Designing a minibinder for a nuclear transport factor 2 family protein

The chemical problem at this site is a mixed surface: hydrophobic side chains lie among histidines, acidic groups and exposed backbone. A binder has to cover the greasy parts without leaving buried polar groups short of partners. The target is a nuclear transport factor 2 family protein from Labrys.

Target sequence: MAKRTLIETMLRTCYAMRRAEDIEGALESFTEDATFRLVGNPGLAPLTKAVTGRDALRAMLTQLARDWDWRDYHITSIMVDGDHAVVHSRGRMRYTPKNAAMETETLDLITIRDGKISDFQQFCDTHMAASLMMAGTA

Starting binder, a helical design of 91 residues: MARDDDEEEEEEEEEEEEEEDDGSLDRALRWLAPLIEVNKEYAKEFKKAKKDAKGNSEDRITALFQLRFVEQNLEDFRELKRILKKMAKKA

The two are predicted to dock like this:
Amino acid sequence: MAKRTLIETMLRTCYAMRRAEDIEGALESFTEDATFRLVGNPGLAPLTKAVTGRDALRAMLTQLARDWDWRDYHITSIMVDGDHAVVHSRGRMRYTPKNAAMETETLDLITIRDGKISDFQQFCDTHMAASLMMAGTA
Amino acid sequence: MARDDDEEEEEEEEEEEEEEDDGSLDRALRWLAPLIEVNKEYAKEFKKAKKDAKGNSEDRITALFQLRFVEQNLEDFRELKRILKKMAKKA
């Protein structure tokens, strides 16, 4: 109970920092050796290539904040099971370079170590994400 | 036009009646199931679009591109489903 609440609070804080584009604040929720990736097709690389370590994670989160507008995208539930958590989020996602948006959802599979995120895998409809990135605003 | 091949058959196994997990992981599985079904429908749709498009038309190229993403989604979502079910079965 208490451990579950601490994990939920840490995760809600981390996601709030990302929504506020406070990358350094969000990084405090990750271990120094944390791994982060969007799970999906190599055609979305480098997004779908795992990054490991604080510097690579900072670069990835910074690029995500530039390319994707997540202001209307919020956690709907957090499920904690031991040292694992599953976070469901929903809302409007906008790919800024093409000014294209869609309602979507994600499910994040998270591993916790020492009260911090040591592994973060985001699952989403990458077919939809690719469609936004390919939108024909040209 | 000739029918391609049979539609994929839903291979949904009946839910096991043995010890079900608590409701939290069950919620994640309920979220995931429609995503799997939607991508199965997309795969069927894009396979048909690919077959109906001729040559190197833009429609065929688009269908091939979309199909690759959808097939990868299905692999990844099915793996996630398996992981969640394994977590849910731990007593």
């Amino acid at each position: 109970m208490a451990k579950r609440t601490l994990i939920e609070t840490m995760l809600r804080t981390c996601y709030a920092m990302r929504r506020a584009e406070d990358i350094e604040g969000a990084l405090e929720s990750f271990t120094e050796d944390a791994t982060f990736r969007l799970v999906g097709n190599p055609g979305l690389a480098p997004l779908t290539k795992a990054v490991t370590g604080r510097d690579a994670l900072r670069a990835m989160l910074t690029q995500l904040a530039r390319d994707w507008d997540w202001r209307d995208y919020h956690i709907t539930s957090i499920m904690v099971d031991g040292d694992h958590a599953v976070v469901h989020s929903r809302g409007r996602m906008r790919y800024t370079p093409k000014n294209a948006a869609m309602e979507t959802e994600t499910l994040d599979l998270i591993t916790i170590r020492d009260g911090k995120i040591s592994d973060f895998q985001q699952f989403c409809d990458t077919h939809m994400a690719a469609s936004l990135m390919m939108a024909g605003t040209a | 036009m000739a029918r391609d091949d049979d539609e994929e058959e839903e291979e949904e196994e009946e839910e096991e009646e043995e010890e079900e997990d608590d409701g939290s992981l069950d919620r994640a599985l309920r979220w995931l199931a429609p995503l799997i079904e939607v991508n199965k429908e997309y795969a069927k749709e894009f396979k048909k679009a690919k077959k109906d498009a001729k040559g190197n038309s833009e429609d065929r190229i688009t269908a091939l591109f979309q199909l690759r993403f959808v097939e990868q989604n299905l692999e990844d979502f099915r793996e996630l489903k398996r992981i969640l079910k394994k977590m849910a079965k731990k007593a």

All structures here are computed, and every verdict on binding is a prediction from a modelled interface, not a measurement. The binder meets the target mainly through its second and third helices. Each mutant is built on and compared with the baseline, the best design so far. Residues belong to the binder unless described as the target's.

1. Q: What does F69V, in helix 3, do to predicted affinity? A: It rises sharply, and this mutant becomes the baseline. Phenylalanine lies against target N41, L44, T126, H127 and A130, while valine keeps only L44 and H127. Elsewhere F65 gains target L44 and L35 gains target D125, though some hydrogen bonds are lost. The smaller side chain may let the helices settle better.

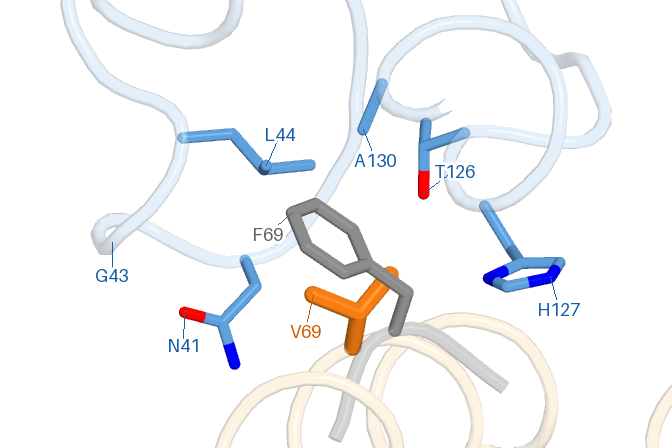
F69V beside target N41, L44, T126 and H127, with the old side chain gray, the new one orange and target residues blue. Here and below, any dashes link polar atoms that lie close in one sampled model; some don't hold up in repeat predictions, and the text doesn't count them.

2. Q: How do Q72W and K90P, both in helix 3, fare together? A: Predicted binding is greatly reduced. Position 72 keeps target N41 but trades G40 for P42, and proline gives up the salt bridge from K90 to target D81. Proline also tends to disrupt helices, but either mutation could be responsible.

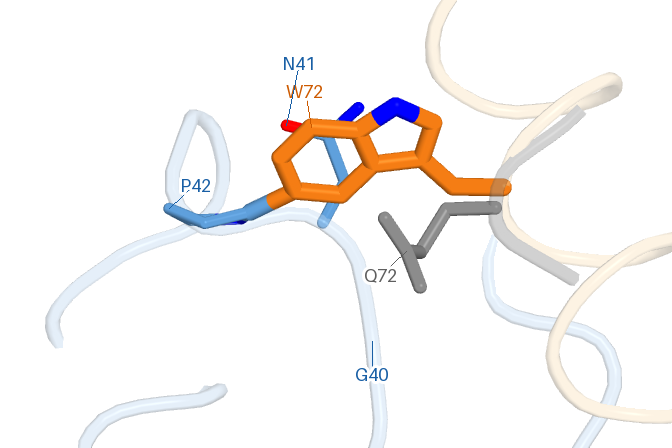
Q72W with target G40, N41 and P42.

3. Q: What follows from F46M in helix 2? A: Predicted affinity falls. The phenylalanine ring rests on target H127, whereas methionine finds no lasting partner and the binder shifts. New contacts form, including a salt bridge from D76 to target R37, but they apparently do not make up for the rigid ring.

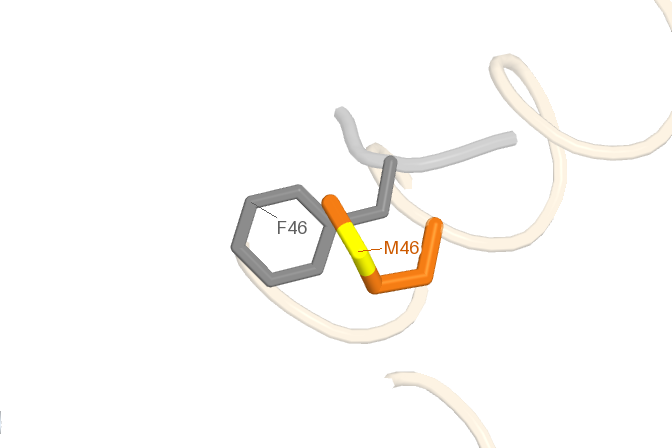
F46M, with the old binder laid onto the new pose and no target residue near enough to draw.

4. Q: What happens with Q66H and D76G in helix 3? A: Predicted affinity drops steeply. In the baseline, Q66 only grazes target H127, while D76 sits against target V39 and F123. The mutant cannot be placed reliably on the target. Glycine removes a side chain and may loosen the helix, though its effect is not isolated here.

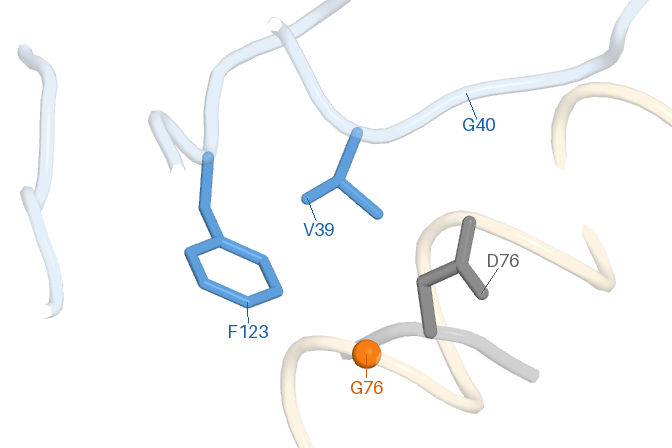
D76G with target V39, G40 and F123.

5. Q: Does F77E, in helix 3, change predicted binding? A: It is essentially unchanged, and the baseline stays. Phenylalanine touches target F123 and C124, while glutamate keeps only F123. The binder shifts, and gains such as a hydrogen bond from N73 to the backbone of target G40 may offset the losses.

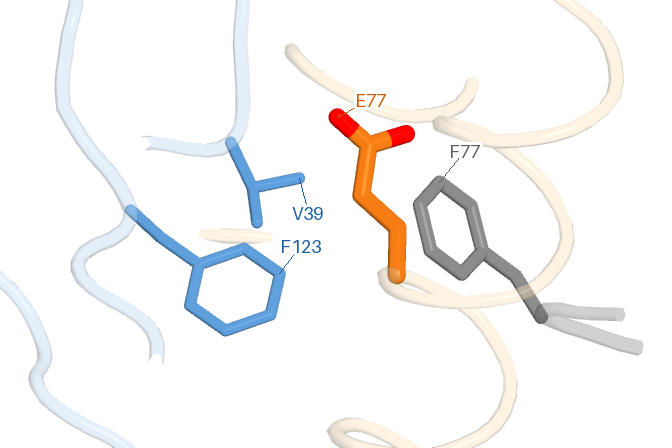
F77E near target V39 and F123, with the old binder laid onto the new pose.

6. Q: What is the effect of L80A in helix 3? A: A large fall in predicted affinity follows. Leucine covers target L107 and F123, a hydrophobic patch on the strands. With alanine, no dependable binding arrangement emerges, probably because a methyl group is too short to fill that space.

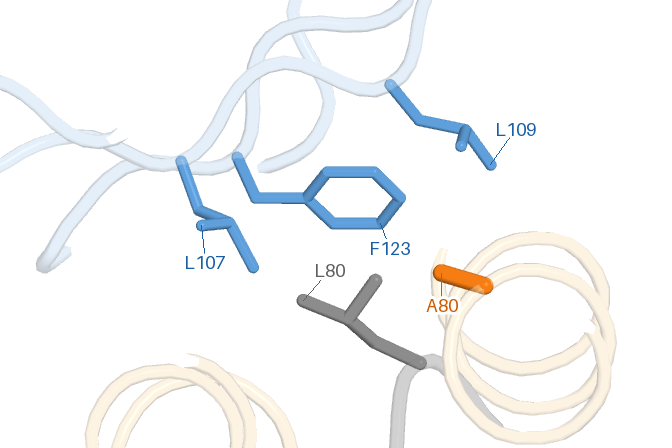
L80A with target L107, L109 and F123.

7. Q: How does L35F in helix 2 fare alongside D76E in helix 3? A: Predicted binding is much reduced. The baseline sets L35 against target D125, and D76 against target V39 and F123. Both replacements are larger, and the binder's placement becomes uncertain. This pair alone cannot show which matters.

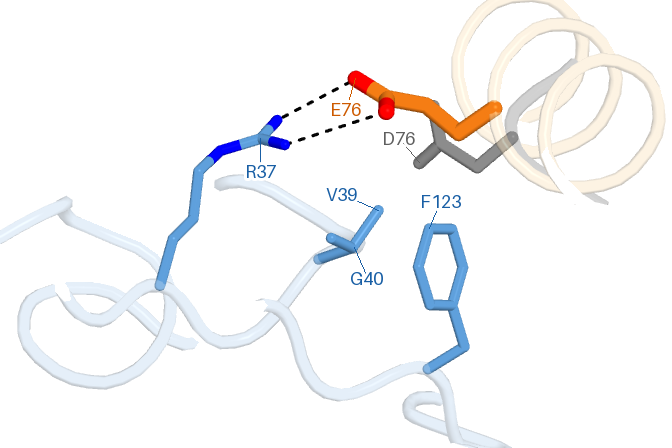
D76E with target R37, V39, G40 and F123.

8. Q: What does D76N do? A: Predicted affinity falls a long way. Asparagine touches target V39 and F123 just as aspartate does, and only a contact between W31 and target T106 disappears, so contacts explain little. Because the two side chains are similar in size, the negative charge may be what counts.

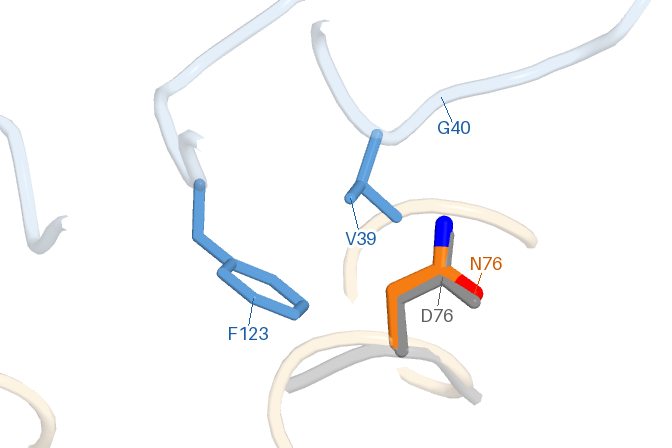
D76N with target V39, G40 and F123.

9. Q: What comes of pairing N73E with K90V in helix 3? A: Predicted binding is strongly reduced. In the baseline, N73 hydrogen-bonds to target T126 and K90 pairs with target D81, but the mutant has no trustworthy bound structure. Valine cannot form a salt bridge and glutamate may be too long for its site, so both are suspects.

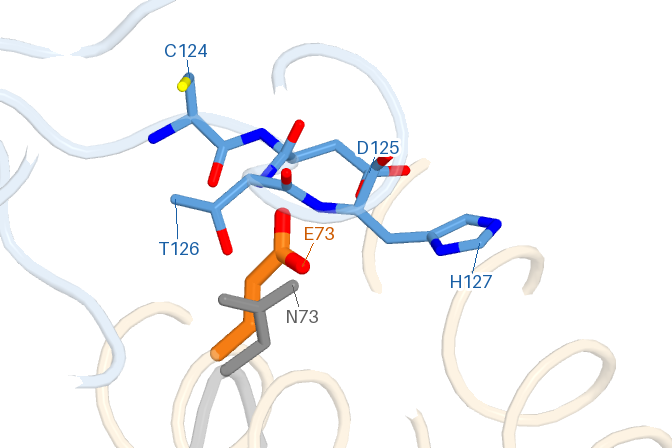
N73E near target C124, D125, T126 and H127, with the mutant laid onto the earlier design's pose.

10. Q: How does the design respond to D76Q? A: Predicted affinity falls heavily. The model no longer settles on a position for the binder. Glutamine is both neutral and longer than aspartate, which may suit the spot beside target V39 and F123 poorly.

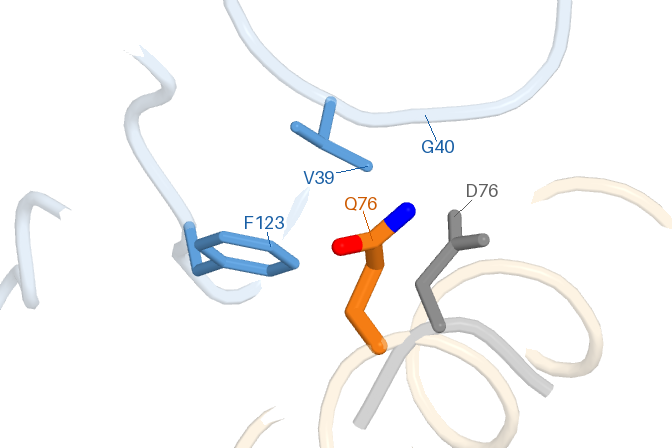
D76Q near target V39, G40 and F123, with the mutant laid onto the earlier design's pose.

11. Q: What is the outcome of F65I in helix 3? A: Predicted binding is reduced by a wide margin. Phenylalanine lies on the target loop at G43 and L44, while isoleucine makes no consistent contact. Both are hydrophobic, so the ring's reach and flat shape seem to matter.

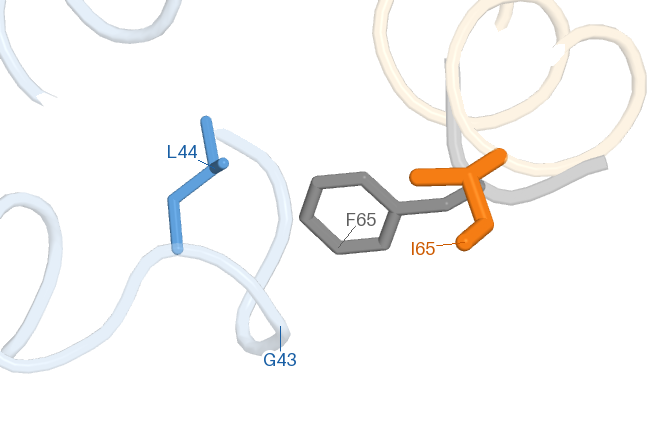
F65I with target G43 and L44.

12. Q: Where does L35Y leave predicted affinity? A: It falls. Tyrosine still touches target D125, and W31 gains a hydrogen bond to target E105, so the contacts do not account for the decline. An aromatic ring may fit this space less comfortably than leucine.

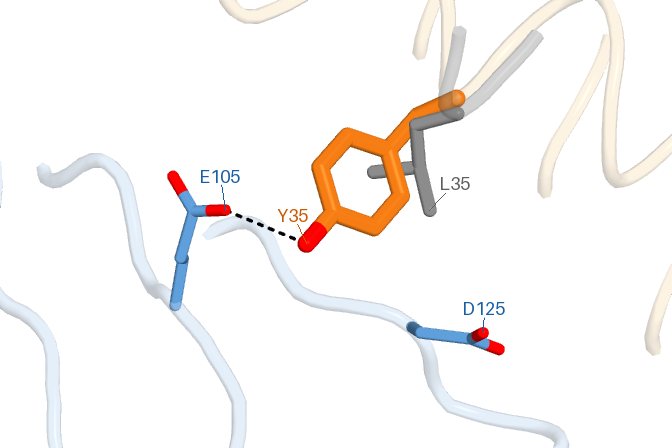
L35Y with target E105 and D125.

13. Q: What does D76E do on its own? A: Predicted affinity falls sharply. The baseline's fit against target V39 and F123 gives way to an uncertain placement. Glutamate keeps the charge but adds a methylene group. Together with D76N and D76Q, this suggests that the position needs both short length and negative charge.

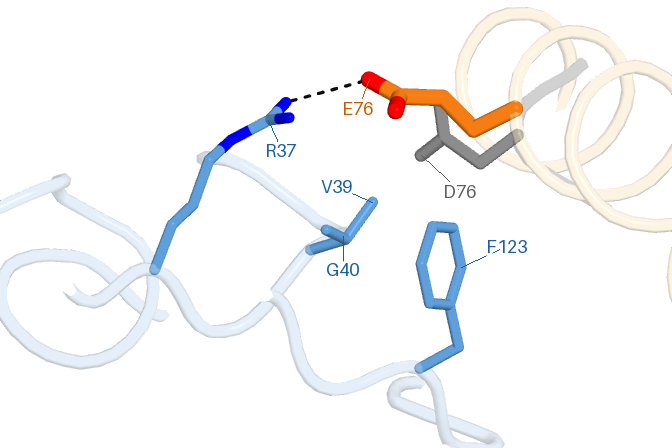
D76E beside target R37, V39, G40 and F123.

14. Q: What about L25F, in the loop before helix 2, together with K90R? A: Predicted binding is improved, and both mutations join the baseline. Leucine touches only target M79, whereas phenylalanine spreads across target M79, V80, D81 and V86. Arginine keeps the salt bridge to target D81 and also leans against that residue. Wider coverage of the strands is a plausible cause, but neither mutation is tested alone.

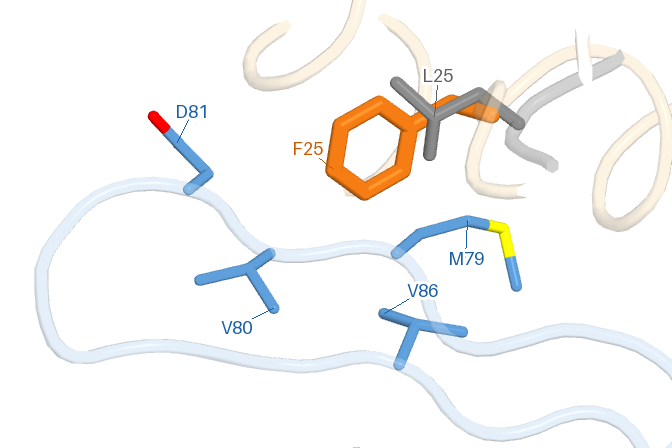
L25F with target M79, V80, D81 and V86.

15. Q: How do E17Y in helix 1 and N73D in helix 3 affect the design? A: Predicted affinity holds about level, and neither is kept. Position 17 has no stable target contact in either form. Aspartate preserves the hydrogen bond to target T126 and adds one to its backbone, but brings a negative charge near target D125. These effects may cancel.

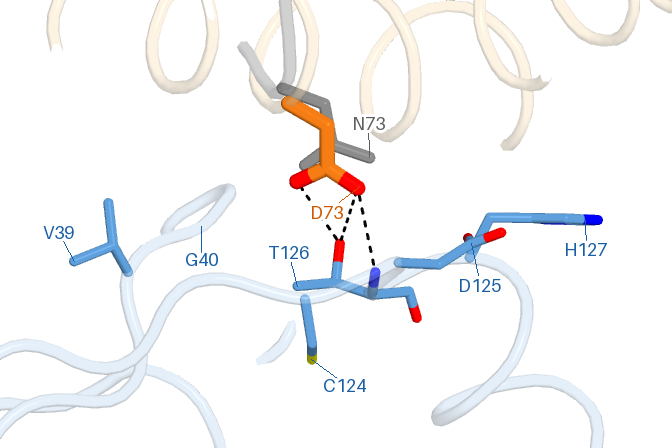
N73D with target C124, D125, T126 and H127.

16. Q: What results from combining L35F with V69K? A: Predicted binding is severely reduced. The baseline has L35 on target D125 and V69 on target L44 and H127, while the mutant finds no convincing docked position. Burying lysine's charge could be costly, and so could a ring at position 35, as L35Y suggests.

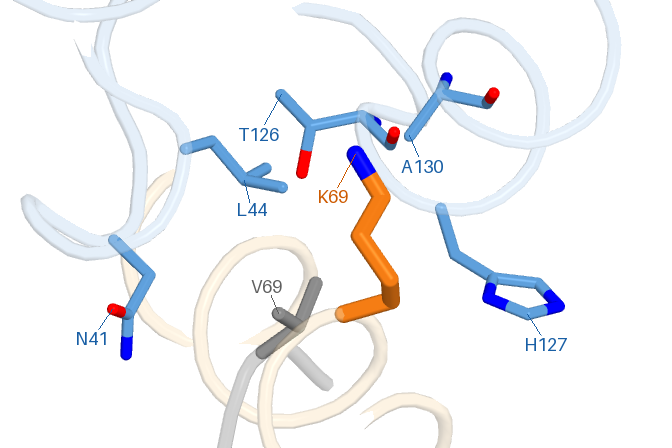
V69K near target N41, L44, T126 and H127, with the mutant laid onto the earlier design's pose.

17. Q: What does W31L in helix 2 bring? A: Predicted affinity rises, and the mutation is kept. Tryptophan touches target H88, E105, T106, L107 and F123 and hydrogen-bonds to E105, while leucine retains only H88 and L107. Meanwhile F25 gains target H84 and A85, and R27 hydrogen-bonds to target S77, although R90 loses its salt bridge. Less bulk may let neighbouring residues seat better.

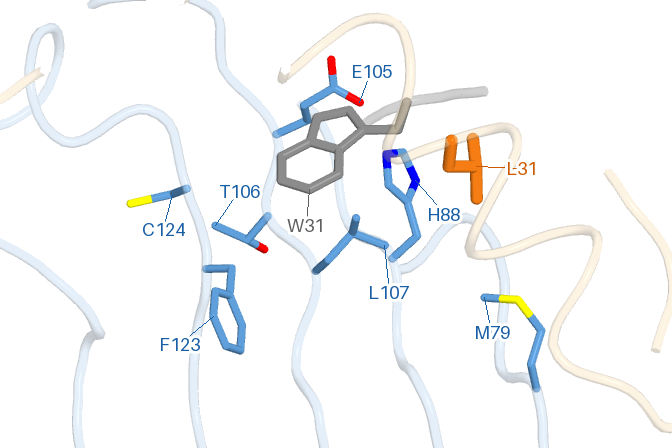
W31L with target H88, E105, T106, L107 and F123.

The best design overall carries L25F, W31L, F69V and K90R. Its predicted binding is greatly improved over the start, and its interface is modelled with confidence.

Final sequence: MARDDDEEEEEEEEEEEEEEDDGSFDRALRLLAPLIEVNKEYAKEFKKAKKDAKGNSEDRITALFQLRVVEQNLEDFRELKRILKKMAKRA

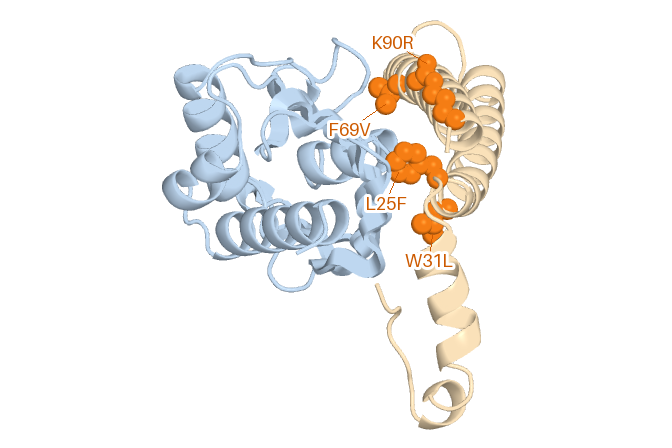
The whole final complex, with the target pale blue, the binder pale orange and side chains that differ from the start as orange spheres.

For this target, the predictions favor hydrophobic cover on the strands: leucine at binder position 80 over target L107, L109 and F123, and leucine over tryptophan at 31. Phenylalanine at 25, near target M79 and V86, is favored in combination with arginine at 90. Around target L44 and H127, they favor aromatic rings at 46 and 65 and a compact valine at 69. Among the polar positions, they favor aspartate at 76 and a short hydrogen-bonding side chain, asparagine or aspartate, at 73 beside target T126.

The predictions disfavor lengthening or neutralizing D76, shrinking L80 to alanine, removing the rings at 46 or 65, and adding a ring at 35. Fit appears to matter more than how much a single side chain touches, since at both 31 and 69 a smaller hydrophobic residue gives better predicted binding.